The target is the chaperone protein HscB from Candidatus Enterovibrio escacola.

Target sequence: MISLKGLELCDEQQMMTDHEFLLQQMELRKELEEIAESDEPNLLLFDFEKKTNSIHKELLSELADAFDDACYVAAATLVSKLKFLVKLKQEIERIEDRLLD

Starting nanobody, numbered sequentially along the chain: EVQLVESGGGLVQPGGSLRLSCAASGRTSSIDVVGWFRQAPGQEREFVALILWATGSTDYSDSAKGRFTISRDNAKNTVYLQMNSLKPEDTGVYFCAALSSGPDPELYWGQGTQVTVSS

This is the structural model for those sequences.
């Protein structure tokens, strides 16, 4: 018999909701567009990249925890969320390349 | 690619109502969320409301709660923003935005529609 306690712990895991995560991603991309149009894009990009890397590291840590707890549905969700961070880092690189030109 | 076209803006008196539309076309099956943002002159774009594409679940900014309703017509790939009890501070250009995941997540913007609340 599968433990109901184990299932409840996975369901009660304090993950950012889909609404919160997707809004965060929309706001980050909006911010990146504003940085690219700003007076000091290189300086602002440096700080923005640090923020992006911090979010990425947080997601990786949550993924590791989900695997350690055998919460595989949560892990699949986190893998899906990591795709957004990979793409955002690619966009940062694209903007950096344009600024050097 | 996703294209977004807003419509429904206009001039309205305080207390009035408007319904904005955001028609999506292109690779709409990859959309995760559509949201409305607004921008007053000299201000940054600010979040108003969002709707998750697959579930229809919604969320709102504090200023929109209780007055605005975001909804979706699945058959038309169109998202609506019903705005009631409009105030002068709601004046601005309203943009819809779509975050699409596909293999590479990307944010798309419409051109915006002007909303003016004035007596």
């Amino acid at each position: 018999m599968i433990s109901l306690k184990g299932l409840e712990l996975c369901d009660e895991q304090q993950m950012m909701t889909d609404h919160e995560f997707l809004l965060q991603q929309m706001e980050l991309r909006k911010e990146l567009e504003e940085i690219a149009e700003s007076d000091e894009p290189n300086l602002l990009l440096f700080d923005f990249e640090k923020k992006t890397n911090s979010i990425h590291k947080e997601l990786l840590s949550e993924l590791a925890d989900a695997f350690d707890d055998a919460c595989y549905v949560a892990a699949a969700t986190l893998v899906s969320k990591l795709k957004f961070l990979v793409k955002l880092k690619q966009e940062i690189e694209r903007i950096e390349d344009r600024l050097l030109d | 690619e996703v294209q977004l076209v807003e419509s429904g803006g206009g001039l309205v008196q305080p207390g009035g109502s408007l319904r904005l539309s955001c028609a999506a076309s292109g690779r709409t099956s990859s959309i995760d969320v559509v949201g409305w943002f607004r921008q007053a002159p000299g201000q940054e774009r600010e979040f108003v409301a969002l709707i998750l594409w697959a579930t229809g679940s919604t969320d709102y900014s504090d200023s929109a709660k209780g007055r605005f309703t975001i909804s979706r017509d699945n058959a038309k790939n169109t998202v609506y923003l019903q705005m009631n009890s409009l105030k002068p501070e709601d004046t601005g250009v309203y943009f819809c935005a779509a975050l699409s995941s596909g293999p590479d997540p990307e944010l798309y913007w419409g051109q915006g529609t002007q909303v003016t609340v004035s007596s």

Each effect below comes from comparing how a structure prediction model rates the interfaces, so structures and outcomes alike are computed, not measured.

## Variant 1: position 101

S101V scores far below the starting design, which remains the running best. Ser101, in the binder's CDR3 loop, rests against the target's Phe84. Valine would seem a reasonable partner for an aromatic ring, but the model cannot place this variant reliably, and the original contact does not explain why.

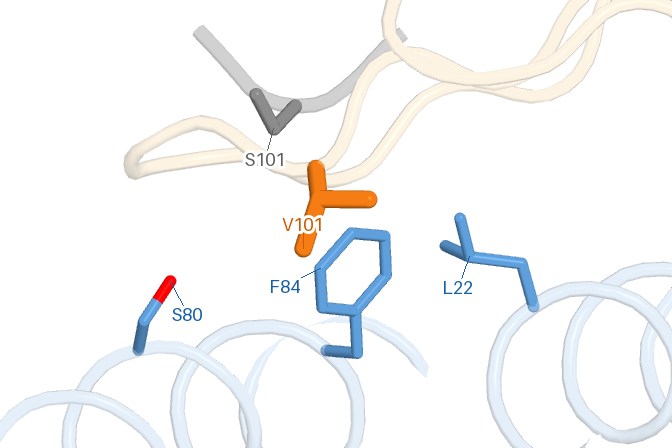
S101V laid onto the earlier pose near target Leu22, Ser80 and Phe84, with the old side chain gray, the new one orange and target residues blue. Here and below, any dashes link polar atoms that lie close in one sampled model; some don't hold up in repeat predictions, and the text doesn't count them.

## Variant 2: positions 58, 100 and 102

T58S+S100A+G102D is expected to help and becomes the running best. In CDR2, Ser58 only grazes the target's His19, as threonine did. CDR3 positions 100 and 102 have no lasting target contact before or after, and the binder's Ser101 leaves Phe84. These contacts do not account for the gain, and no single swap can take the credit.

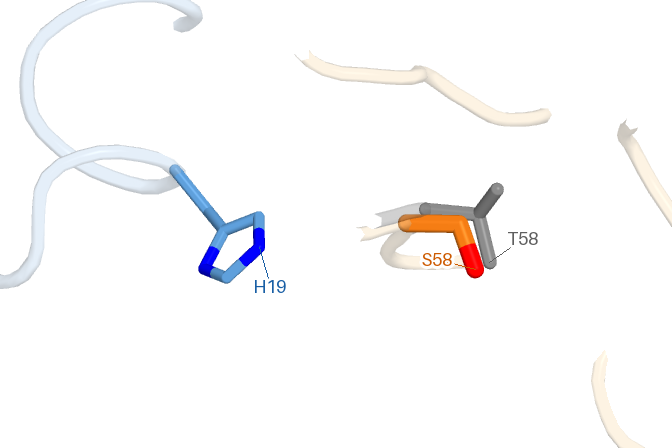
T58S beside target His19.

## Variant 3: positions 97 and 99

For A97I+L99Y, the predicted effect is strongly negative. In the running best, CDR3's Leu99 nestles among the target's Gln25, Met26, Arg29 and Phe84, while Ala97 brushes Met26. The variant has no dependable pose. Both swaps add bulk near Met26, so crowding is plausible, though either could be responsible.

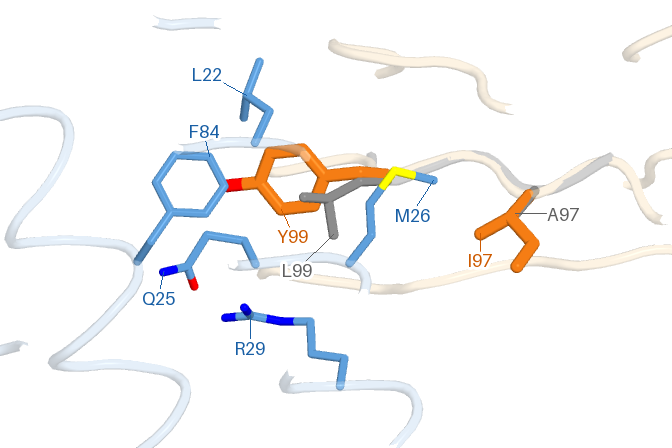
L99Y and A97I laid onto the earlier pose, with target Leu22, Gln25, Met26, Arg29 and Phe84.

## Variant 4: position 32

D32L scores above the running best and replaces it. Asp32, in CDR1, makes only glancing contact with the target's Leu22 and Phe84, whereas leucine settles against Phe84. A nonpolar side chain probably suits this oily patch better than a carboxylate, which is costly to strip of water. The gain comes even though the binder's Leu99 loses contact with Gln25 and Phe84.

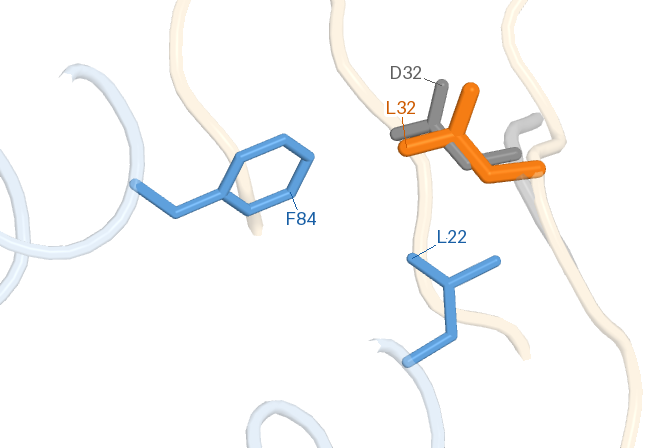
D32L with target Leu22 and Phe84.

## Variant 5: position 99

L99M is expected to hurt, so leucine stays. The binder's Leu99 now leans on the target's Met26, and the longer methionine also reaches Arg29 and Phe84. Meanwhile, the binder's Leu107 loses its contact with target Lys30. Touching more residues does not guarantee a better fit: compact, branched leucine may sit here with less disturbance to the rest of the loop.

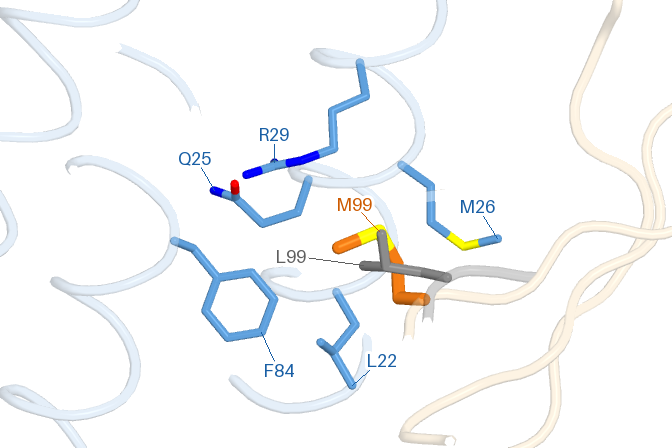
L99M among target Leu22, Gln25, Met26, Arg29 and Phe84.

## Variant 6: position 101 again

This time S101V scores level with the running best and is not kept. Ser101 has no stable target contact in this background. Valine reaches the target's Phe84, and the binder's Pro105 gains contact with Arg29, without a net benefit. The same swap scored far below the starting design, so its effect appears to depend on the surrounding sequence.

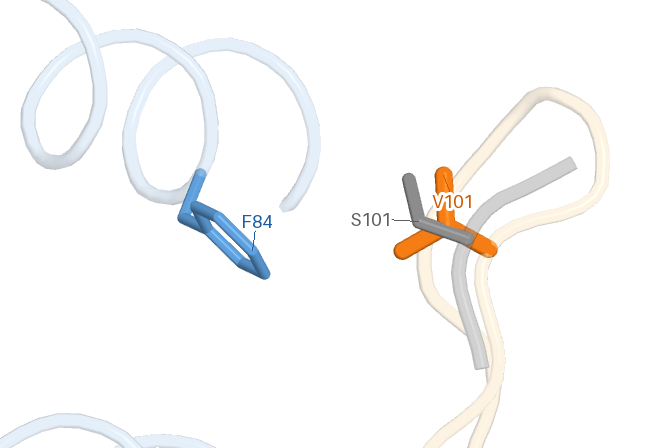
S101V beside target Phe84.

## Variant 7: positions 32, 50 and 99

L32S+L50S+L99W falls far below the running best, and the model finds no convincing placement. The three binder leucines cover much of the target's nonpolar surface: Leu32 meets Phe84, Leu50 in CDR2 meets His19 and Leu23, and Leu99 meets Met26. The serines remove hydrophobic surface while tryptophan adds a large ring. Any of these changes could contribute to the loss.

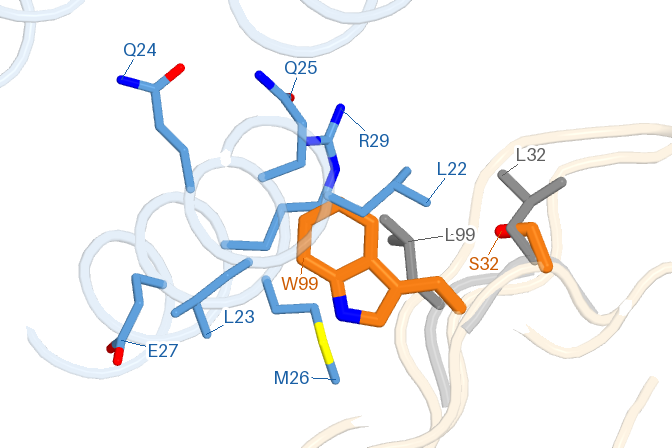
L99W and L32S laid onto the earlier pose, with target residues including Leu22, Gln25, Met26 and Arg29.

## Variant 8: position 57

The predicted effect of S57E is neutral, and serine is retained. Ser57 in CDR2 hydrogen-bonds to the target's His19. Glutamate keeps such a bond and also lies against the histidine. The binder's Asp59 gains a hydrogen bond to His19, while its Leu50 loses contact there. The gains and the loss may simply cancel.

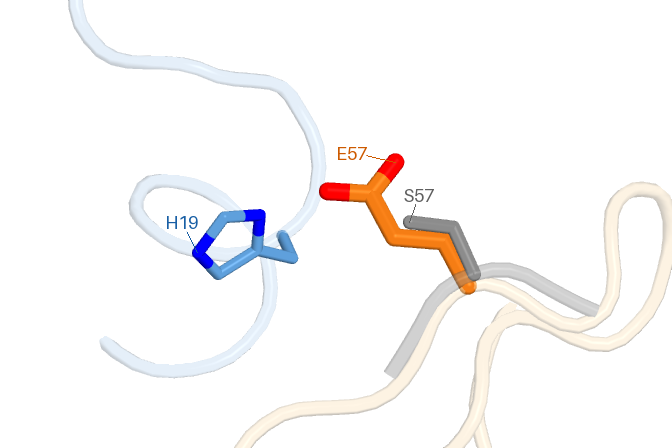
S57E beside target His19.

## Variant 9: positions 33, 57 and 58

V33M+S57T+S58Q is expected to hurt badly and yields no trustworthy pose. In the running best, CDR1's Val33 fits against the target's Leu22 and Met26, Ser57 bonds to His19, and Ser58 skims that same residue. Every replacement is larger. Methionine may overfill the space beside the target helix, but its effect cannot be separated from the CDR2 swaps.

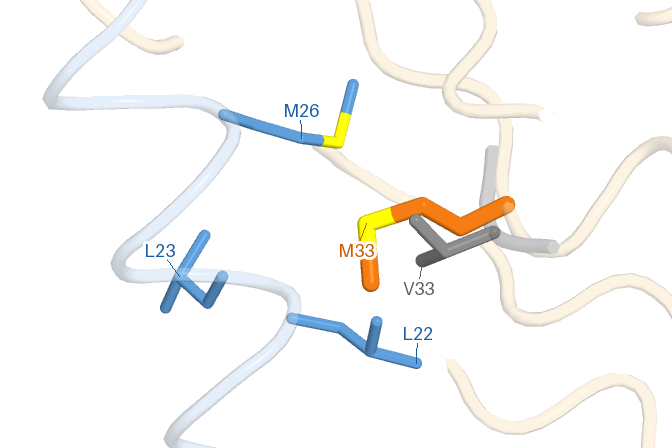
V33M with target Leu22, Leu23 and Met26.

## Variant 10: positions 104 and 107

D104E+L107K scores far below the running best. Before these CDR3 swaps, Asp104 forms a salt bridge with the target's Lys87, and Leu107 lies across Met26, Arg29 and Lys30. Afterward the nanobody docks differently: Glu104 has no consistent partner, while Lys107 hydrogen-bonds to the backbone of target Phe67 and touches Phe67 and Tyr72. A positive charge beside Arg29 and Lys30 may disfavor the original pose, though neither swap is tested alone.

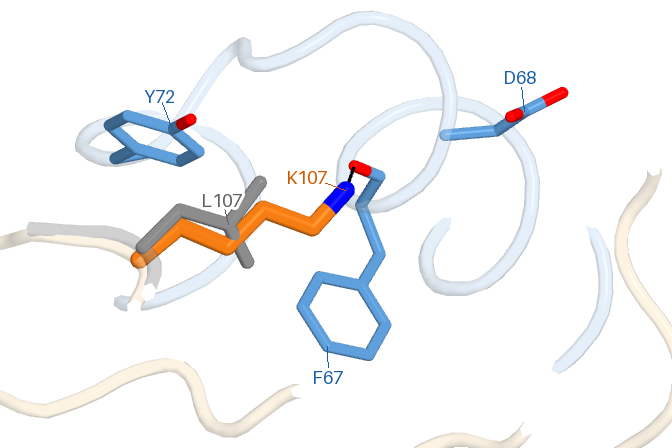
L107K, with the old binder laid onto the new pose, near target Phe67, Asp68 and Tyr72.

## Variant 11: positions 50 and 97

With L50F+A97E, the predicted effect is sharply negative, leaving the pose uncertain. The binder's Leu50 sits against the target's His19 and Leu23, where a rigid phenyl ring might not fit. Its Ala97 lies at the edge of Met26, where glutamate would bring both bulk and charge to a nonpolar neighbor. Either explanation is possible.

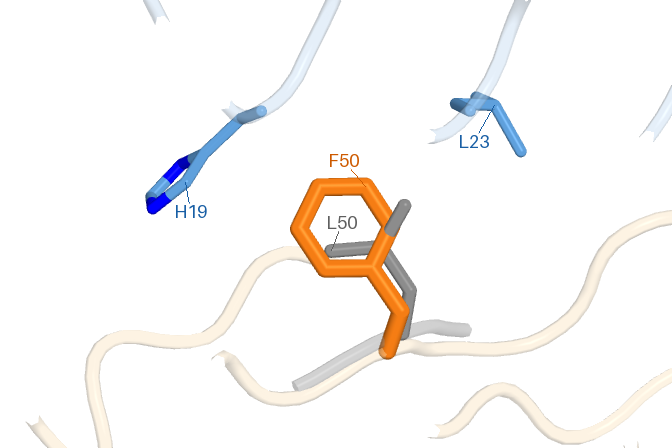
L50F with target His19 and Leu23.

## Variant 12: positions 58 and 106

S58G+E106T scores above the running best and is carried forward. Binder position 58 still only skims the target's His19, and position 106 in CDR3 has no regular partner as either residue. The new contacts arise elsewhere on the binder: Ser57 and Pro105 add hydrogen bonds involving backbone atoms with His19 and Arg29, respectively, and Leu99 regains Gln25.

Glycine's flexibility may let CDR2 settle. Threonine also removes a negative charge that lay near the target's Glu91 in the starting design. The benefit could come from either swap or both.

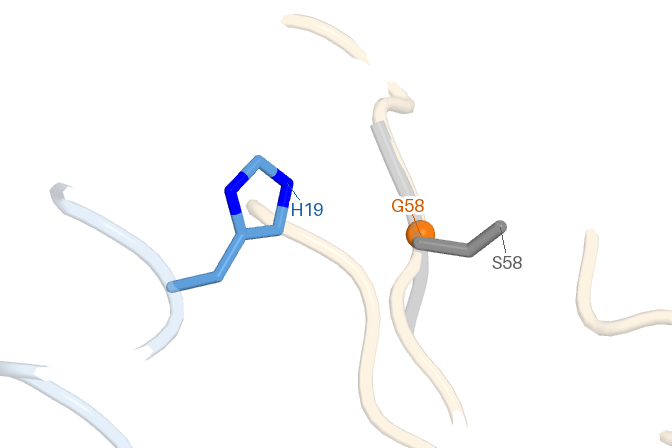
S58G beside target His19.

## Variant 13: positions 33, 101 and 102

V33A+S101V+D102E is expected to make little difference, and the running best stands. The binder's smaller Ala33 keeps the target's Leu22 but loses Met26, and its Leu99 loses Gln25. Val101 picks up Phe84, while position 102 still makes no sustained contact. Losses and gains may offset each other, so this does not establish that V33A alone is harmless.

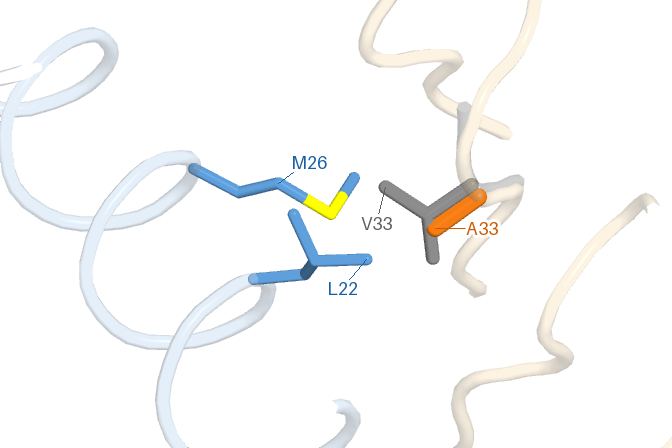
V33A with target Leu22 and Met26.

## Variant 14: position 98

A98S scores about even with the running best and is set aside. Alanine and serine at this CDR3 position both just brush the target's Met26. The added hydroxyl is small and finds no target partner, which is consistent with the unchanged outcome.

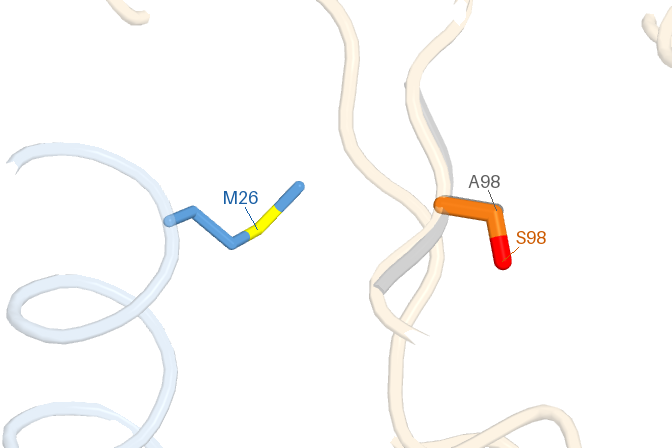
A98S beside target Met26.

## Variant 15: position 107

L107T is expected to hurt greatly, and the model no longer settles on a reliable complex. The binder's Leu107 spans the target's Met26, Arg29 and Lys30. Although arginine and lysine end in charges, their hydrocarbon stems offer surface for a leucine to cover. Threonine is shorter and more polar, and probably cannot fill that role.

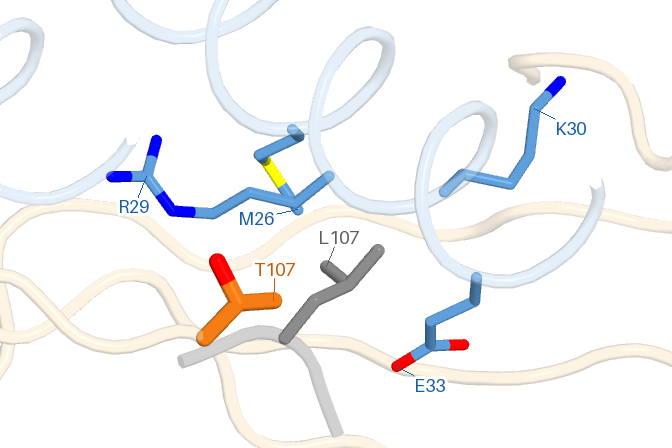
L107T with target Met26, Arg29, Lys30 and Glu33.

## Variant 16: position 107 again

L107Y also scores far below the running best, with no credible pose. Tyrosine has ample nonpolar surface, but its long, flat ring may not fit where leucine meets the target's Met26, Arg29 and Lys30. Since smaller and larger replacements both fare poorly, the site appears to favor leucine's shape as well as its hydrophobicity.

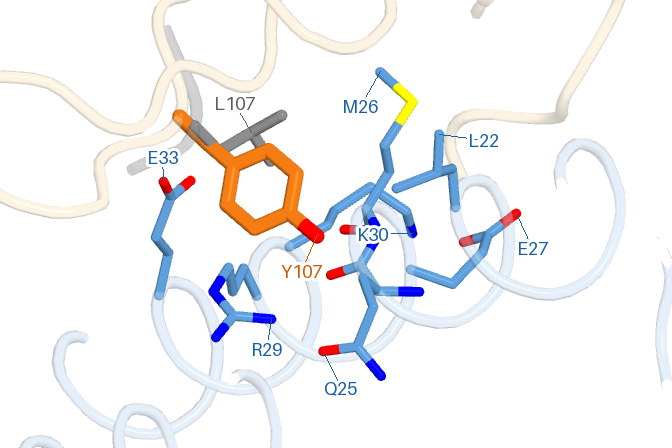
L107Y laid onto the earlier pose, with target residues including Met26, Arg29, Lys30 and Glu33.

## The resulting design

The overall best is variant 12, which carries D32L+T58G+S100A+G102D+E106T relative to the start. It scores far above the starting design, and its interface is predicted with confidence.

Final sequence: EVQLVESGGGLVQPGGSLRLSCAASGRTSSILVVGWFRQAPGQEREFVALILWATGSGDYSDSAKGRFTISRDNAKNTVYLQMNSLKPEDTGVYFCAALASDPDPTLYWGQGTQVTVSS

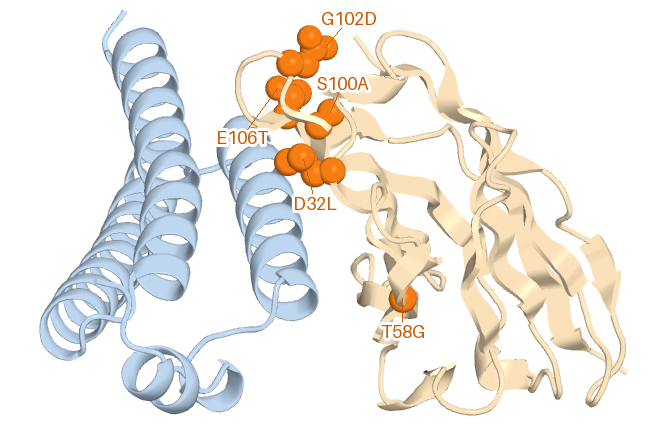
The final complex, with the target pale blue, the binder pale orange and side chains that differ from the start as orange spheres.

## What this target wants

The predictions favor medium-sized nonpolar side chains against the target's helical surface. Binder Leu99 and Leu107 flank Met26, and every variant replacing either scores lower. Leu32 covers Phe84 and is the only gain traced to a single swap. Val33 meets Leu22 and Met26, and Leu50 meets His19 and Leu23, though these two are changed only in combinations. Framework Phe37, Phe47 and Trp109, together with Leu52 and Pro105, extend the modelled contact surface but are never varied.

Polar contacts border this core. Binder position 57 hydrogen-bonds to the target's His19 as either serine or glutamate, Asp104 pairs with Lys87, Pro105 bonds through its backbone to Arg29, and Trp109 bonds to Glu33.

The predictions argue against shortening Leu107, making it aromatic, or lengthening Leu99. Less directly, they discourage added bulk at binder positions 33, 50 and 97 and new charges near the target's Met26. Binder positions with little direct contact, such as 58, 100, 102 and 106, leave more room for change, but an added contact alone is no promise of stronger predicted binding.